# Designing an antibody Fv against an MmcB-related DNA repair protein

The target is a DNA repair protein MmcB-related protein from Alphaproteobacteria.

Target sequence: MGYAPLAEVTLPNGRRADLMALGRKGDIIIVEVKSGLEDFRIDRKWPDYAPYCDGFYFAVAPYFPEGILPDEPGLIVADAFGGAVIREAPVAPLAPARRKALTLAFARLGAMRAAGVKADTL

Starting Fv, with heavy (HC) and light (LC) chains each numbered sequentially: VH: QVQLVQSGAEVKKPGSSVKVSCKASGGSFRKEPIGWVRQAPGQGLEWMGVIFPGFGVSDYPQRFQGRVTITADESTATAYMELRSLRSDDTAVYYCARISSYYRGSEVFDYWGQGTLVTVSS VL: DIQMTQSPSSLSASVGDRVTITCRASDMISKFLNWYQHKPGEAPKLLIYSASNLHTGVPSRFSGSGSGTDFTLTINNLQPEDFATYYCQQLYSSDYSFGGGTKVEIK

Predicted structure:
Amino acid sequence: MGYAPLAEVTLPNGRRADLMALGRKGDIIIVEVKSGLEDFRIDRKWPDYAPYCDGFYFAVAPYFPEGILPDEPGLIVADAFGGAVIREAPVAPLAPARRKALTLAFARLGAMRAAGVKADTL
Amino acid sequence: QVQLVQSGAEVKKPGSSVKVSCKASGGSFRKEPIGWVRQAPGQGLEWMGVIFPGFGVSDYPQRFQGRVTITADESTATAYMELRSLRSDDTAVYYCARISSYYRGSEVFDYWGQGTLVTVSS
Amino acid sequence: DIQMTQSPSSLSASVGDRVTITCRASDMISKFLNWYQHKPGEAPKLLIYSASNLHTGVPSRFSGSGSGTDFTLTINNLQPEDFATYYCQQLYSSDYSFGGGTKVEIK
């Protein structure tokens, strides 16, 4: 999707995003990977990611029963060979000051990791 | 319930600086940004800048760039606004406010401090 | 930067009146506009967010409308506790600018 990703990012609210990615237009997405029914049926905390992204996606394997997922988030179906966007996330644009702060934090975390510094917190 | 309590009134001479504190209670200090707004006598509200405590990032409008520094101390849940090179037209009531992020990117200043009068006179 | 122009700068009205305050943005801000009430000796109070949404605890006689560049705050059945100064604020750009305010005085 042309996004620059960071894995396993700890957000200020204490949640840990599986993937946080920055697009070429400055948009930020978060992707949460779900591999089994127990992973998802009790996860009512996915709205906690909304303050930190413009769009939120679940990523699931092809065999995952999609009908148990909330309708609002985006949906990616992925396997060992690649992924496809099945449903685009609705865009909930970040407020300007928050986007600027998140983009700076994302860039700093990325730079620290690229320099070999252990870091997972924005 | 969220409360923001500011430091007391100050009288300053031109050319000096002032540092106003804003102590937050009743919520997560790391989660929500703290913004600063002032009102000079007979004037409207004026935006001064924001701190995102969870990111450690501040942002200021151009007219205050270089004169204002907004910081946060997470251990005491306190934000600070320092304004340097004071002039008589900096006489104002200074407010801090929590910036809450609602669904779909709405932001609001829903909790305000009581205000701090800073008087700059020779 | 986005400038917010409020009108009128002041008005006088009687209890029970309907008053209308307008706010115009110098550039398109979609629905990223909030309204605040500010009384002497108190901190500002949020009334309306995202142009038209009533904040919790705000009386239903307050309403907001508009999108793009032109926005309106309406107070129906004006009450003695409603005389105050009202501000719009844009949240589209990071300068978060306020309008100049509208002072509502009771005759």

All structures and binding effects here are computed rather than measured, and may be mistaken.

## Step 1: HC G105->R

Problem: The starting design is the first reference. Its HC G105, in CDR-H3, only grazes target P93 and A95. What does a long, charged side chain do here?

Solution: Predicted binding is essentially unchanged, and the reference stays. The arginine lies against target P93 and L94, but the extra contact may only offset the cost of ordering a flexible side chain.

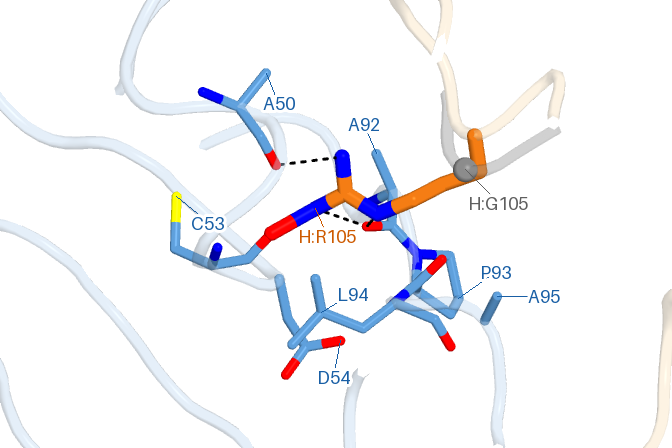
HC G105->R near target P93, L94 and A95, with the old side chain in gray, the new one in orange and target residues in blue. Throughout, dashed lines are the polar contacts of just the one model drawn; the text goes by what most predictions agree on, which may be fewer bonds.

## Step 2: HC Y103->R + LC S94->M + LC Y96->E

Problem: HC Y103 in CDR-H3 hydrogen-bonds to target E72. In CDR-L3, LC S94 touches target P96 and LC Y96 touches target A97. How do these swaps fare together?

Solution: The variant ranks worse and is dropped. It has no reliable modelled pose. A glutamate may suit the nonpolar target A97 poorly, but no single swap can be blamed.

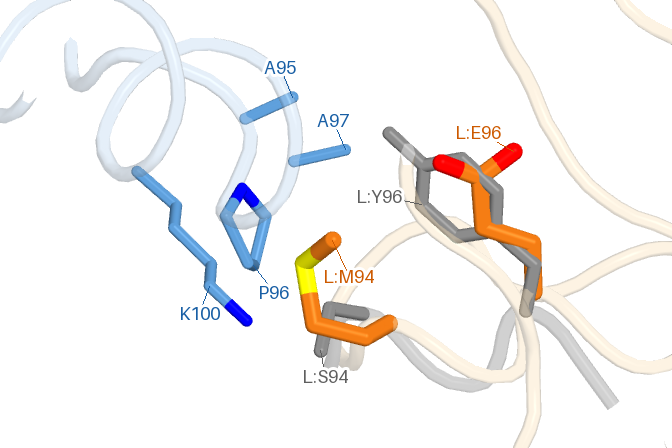
LC S94->M and LC Y96->E beside target P96 and A97.

## Step 3: HC G54->S + HC D59->R + LC Y96->L

Problem: In CDR-H2, HC G54 brushes target P12 and L122, while HC D59 forms a salt bridge with target K100. LC Y96 rests on target A97. What follows when all three change?

Solution: The calculation disfavors the set and cannot place the Fv with confidence. Repulsion between the new arginine and target K100 is plausible, though the other swaps may contribute. The reference stands.

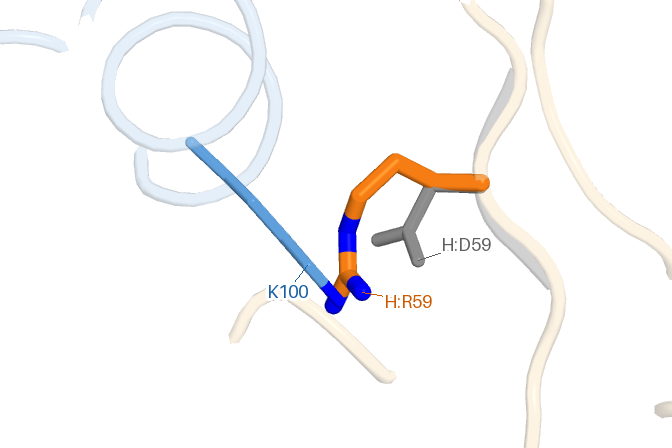
HC D59->R near target K100, with the variant laid onto the earlier design's pose.

## Step 4: HC F52->L

Problem: HC F52 in CDR-H2 lies against A97, R98 and A101 on a target helix. Is leucine equivalent?

Solution: This is a poorer predicted binder, with an uncertain pose, and it is set aside. Leucine remains hydrophobic, so the broad, flat shape of the ring probably matters against this helix.

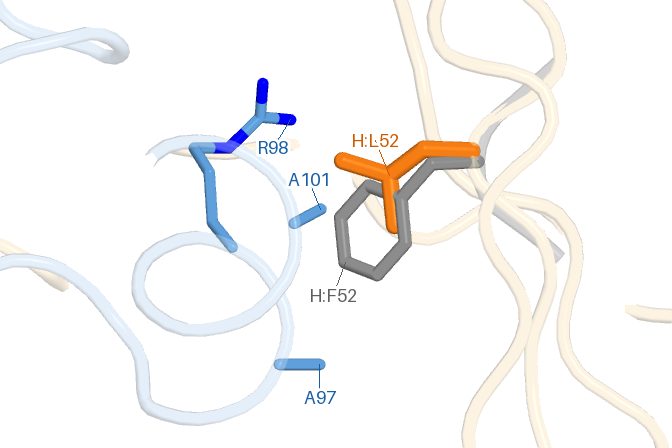
HC F52->L facing target A97, R98 and A101.

## Step 5: HC Y103->D

Problem: HC Y103 both touches and hydrogen-bonds to target E72. What happens with an acid in its place?

Solution: The swap is predicted to be harmless but brings no gain, so the reference is retained. The aspartate makes no lasting target contact, suggesting that the bond to target E72 contributes little.

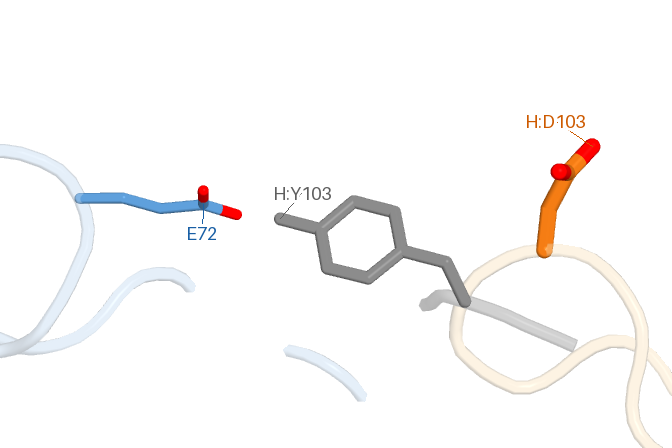
HC Y103->D and target E72.

## Step 6: HC D59->E

Problem: HC D59 pairs with target K100. Glutamate carries the same charge on a longer side chain. Does length matter?

Solution: Predicted binding is reduced, no dependable pose emerges, and aspartate stays. Charge alone seems insufficient: the salt bridge may require the shorter reach.

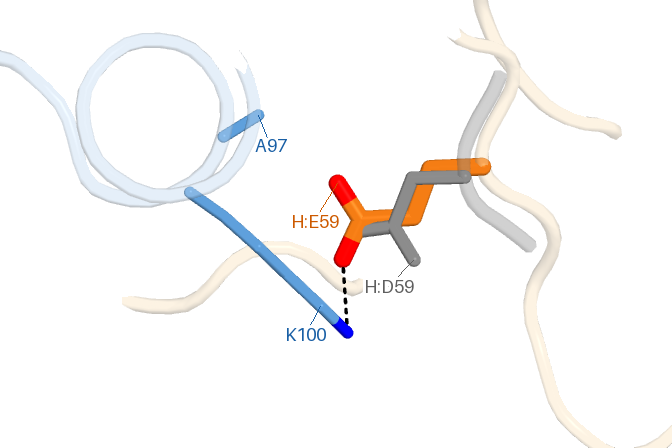
HC D59->E near target A97 and K100.

## Step 7: HC F52->L + HC F55->L + LC S93->E

Problem: HC F52 covers target A97, R98 and A101. Nearby, HC F55 sits among target P12, Y52, A101, L102, A105 and L122, while LC S93 in CDR-L3 skims target P96. What do two leucines and an acid do?

Solution: The combination ranks worse, lacks a trustworthy pose and is discarded. HC F52->L was already disfavored alone, so this says little about the other swaps.

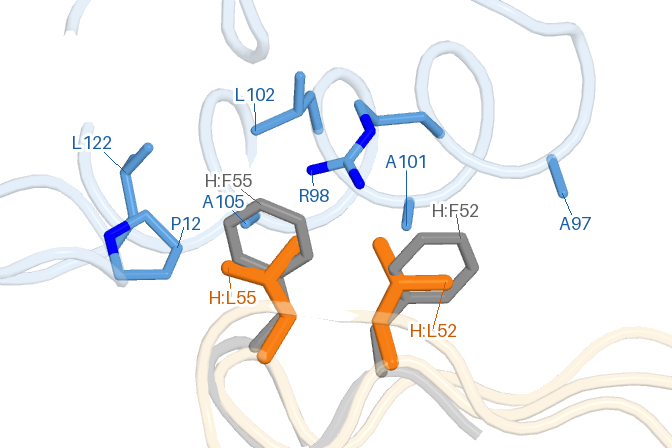
HC F52->L and HC F55->L among target P12, A97, R98, A101, L102, A105 and L122.

## Step 8: HC D59->S

Problem: Serine is short and polar but uncharged. Can it stand in for HC D59 opposite target K100?

Solution: The swap is predicted to be harmful and is not kept. The pose is again uncertain. Together with step 6, this suggests that the position needs both the charge and the length of aspartate.

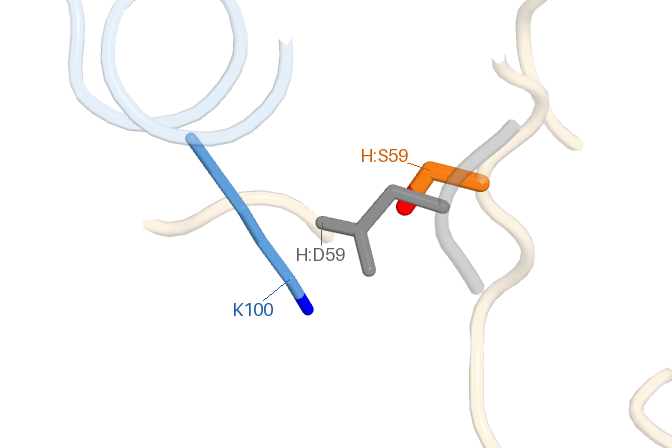
HC D59->S opposite target K100.

## Step 9: HC F55->S

Problem: HC F55 occupies the largely nonpolar patch formed by target P12, Y52, A101, L102, A105 and L122. How does a small polar residue fare there?

Solution: Predicted binding is reduced, with no settled pose, and the reference holds. Serine probably offers too little hydrophobic bulk to cover this patch.

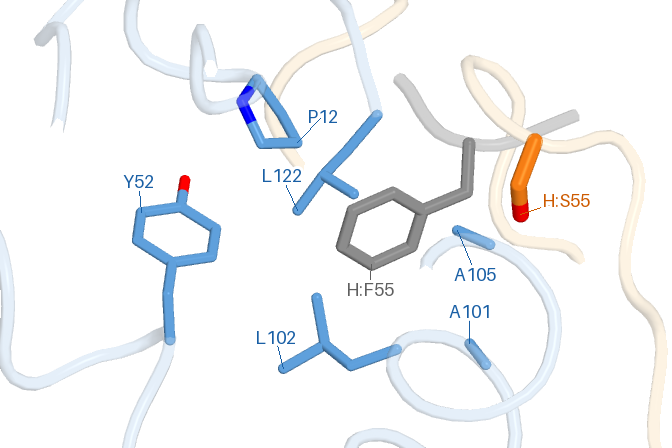
HC F55->S beside target P12, Y52, A101, L102, A105 and L122.

## Step 10: LC F32->W

Problem: LC F32 in CDR-L1 makes no consistent contact with the target. What changes with a larger ring?

Solution: The variant is a better predicted binder and becomes the reference. Tryptophan reaches target P93 and A95, probably burying nonpolar loop surface that phenylalanine missed. Elsewhere, HC R104 meets target A92 and LC Y96 gains a hydrogen bond to the backbone of target A97, while HC Y103 leaves target E72.

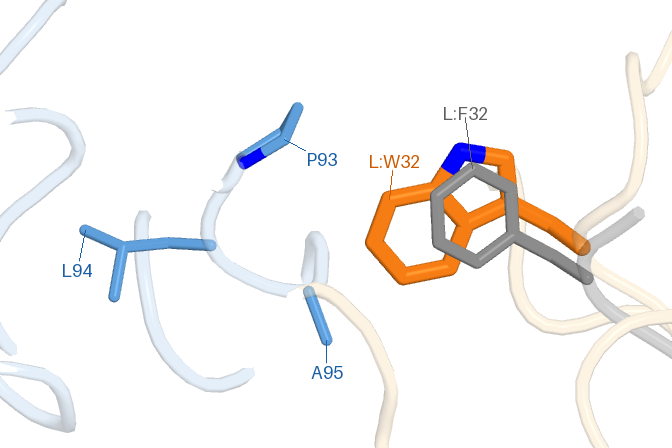
LC F32->W alongside target P93, L94 and A95.

## Step 11: LC Y92->R

Problem: LC Y92 in CDR-L3 has only glancing contact with target P96. What does arginine make of this spot?

Solution: It ranks worse, so tyrosine stays. The arginine is just as marginal to target P96, and LC W32 now touches that proline too. These contacts do not explain the decline.

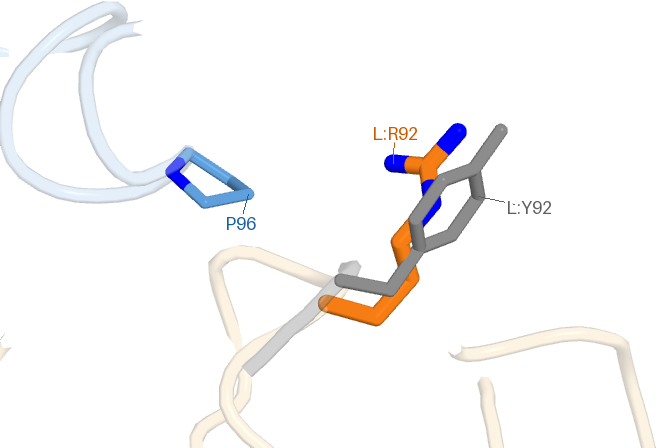
LC Y92->R near target P96.

## Step 12: HC F52->W + HC D59->E + HC E107->K

Problem: HC F52 lies on target A97, R98 and A101, and HC D59 pairs with target K100. HC E107 in CDR-H3 touches target A95 and forms a salt bridge with target R98. What is the effect of a bigger ring, a longer acid and a reversed charge?

Solution: The variant ranks far worse, has no credible pose and is dropped. HC D59->E was disfavored alone, and lysine may repel target R98. The tryptophan's share cannot be separated out.

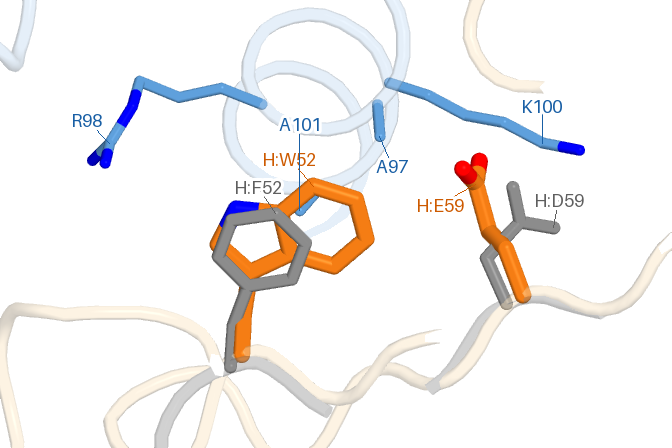
HC F52->W and HC D59->E near target A97, R98, K100 and A101, with the variant laid onto the earlier design's pose.

## Step 13: HC K31->S

Problem: HC K31 in CDR-H1 sits at the fringe of target Y52 and R98. What happens when it becomes short and neutral?

Solution: Predicted binding is improved, and this design is the new reference. Serine settles against target P12 and N13, and HC R30 now contacts target P12. The smaller residue may let the loops approach, and removing a positive charge near target R98 may also help.

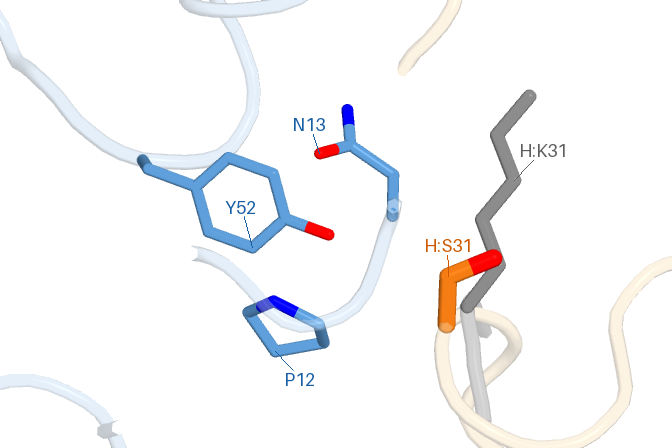
HC K31->S near target P12, N13 and Y52.

## Step 14: HC R30->S

Problem: The neighboring HC R30 rests against target P12. What does serine do at this position?

Solution: The calculation disfavors it, and arginine is retained. Serine hardly reaches target P12. Farther away, LC Y96 loses its contact with target P96 and its hydrogen bond to the backbone of target A97, although LC S94 gains contact with target A97. The long side chain may help steady the Fv's orientation.

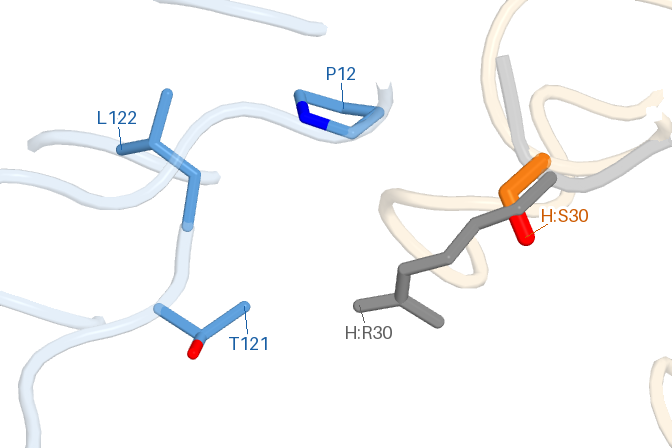
HC R30->S near target P12, T121 and L122.

## Step 15: HC F55->L + HC V57->I + HC G105->N

Problem: HC F55 contacts target P12, Y52, A101, L102, A105 and L122. HC V57, also in CDR-H2, touches target A101 and L104, and HC G105 grazes target A92 and P93. How do these swaps fare as a set?

Solution: The set is predicted to be helpful and gives the new reference. Leucine keeps target P12, A101, L102 and L122, while isoleucine extends to target A105. Asparagine hydrogen-bonds to the backbones of target A50, C53 and A92 and lies against target A92 and L94. LC S94 gains contact with target P96, and HC E107 loses some packing with target R98.

The new backbone bonds are a plausible source of the gain, but no swap is isolated. Unlike serine in step 9, leucine preserves hydrophobic bulk at HC 55.

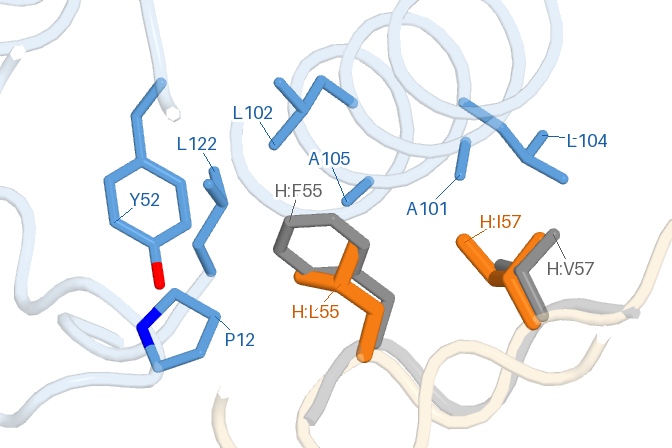
HC F55->L and HC V57->I against target P12, A101, L102, L104, A105 and L122.

## Step 16: LC Y96->I

Problem: LC Y96 touches target P96 and A97 and hydrogen-bonds to the backbone of the latter. Can a purely hydrophobic residue take its place?

Solution: The result is a poorer predicted binder and is not carried forward. Isoleucine holds no stable target contact. HC F52 also loses target A97, HC S101 loses target P51, and HC N105 loses its bond to target A50. Tyrosine's reach and hydroxyl probably help seat the wider interface.

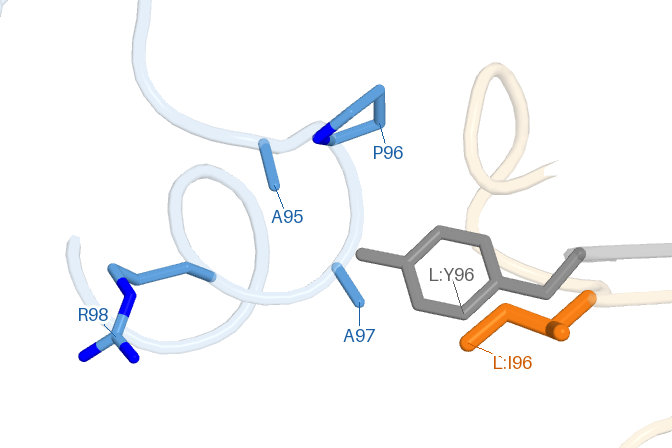
LC Y96->I near target A95, P96, A97 and R98.

## The final design

The best design comes from step 15 and carries HC K31->S + HC F55->L + HC V57->I + HC G105->N + LC F32->W. It ranks far better than the start, and its interface is predicted with confidence.

Final sequence: VH: QVQLVQSGAEVKKPGSSVKVSCKASGGSFRSEPIGWVRQAPGQGLEWMGVIFPGLGISDYPQRFQGRVTITADESTATAYMELRSLRSDDTAVYYCARISSYYRNSEVFDYWGQGTLVTVSS VL: DIQMTQSPSSLSASVGDRVTITCRASDMISKWLNWYQHKPGEAPKLLIYSASNLHTGVPSRFSGSGSGTDFTLTINNLQPEDFATYYCQQLYSSDYSFGGGTKVEIK

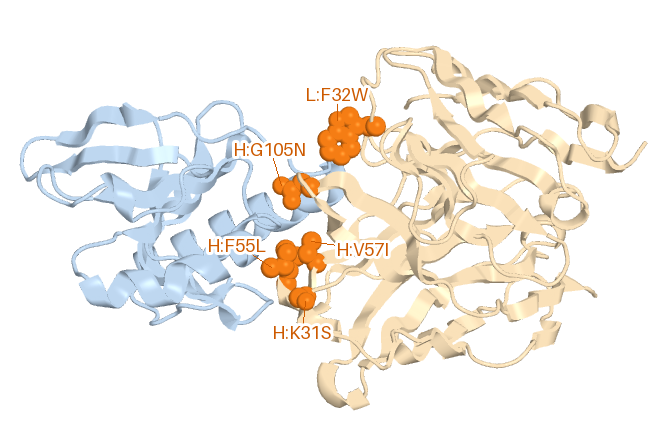
The whole final complex, with the target in pale blue, the binder in pale orange and the side chains that differ from the start as orange spheres.

## What this target wants from a binder

The predictions favor hydrophobic cover along the target helix around A97 to A105: phenylalanine at HC 52, with nonpolar bulk at HC 55 and HC 57. The helix's positive charges are met by acids, with aspartate specifically favored at HC 59 for target K100, and HC E107 pairing with target R98. Tyrosine is favored at LC 96, where it bonds to the backbone of target A97.

Along the target loop from A92 to A95, the calculation favors tryptophan at LC 32 and, as part of a set, asparagine at HC 105 to engage exposed backbone. Near target P12 and N13, it prefers a small residue at HC 31 beside the long HC R30. HC 103 appears to matter little.

The predictions argue against leucine at HC 52, serine at HC 30 or HC 55, a longer or uncharged residue at HC 59, arginine at LC 92 and isoleucine at LC 96. Positive charges facing target R98 or K100 also look unfavorable, though they appear as swaps only in combinations.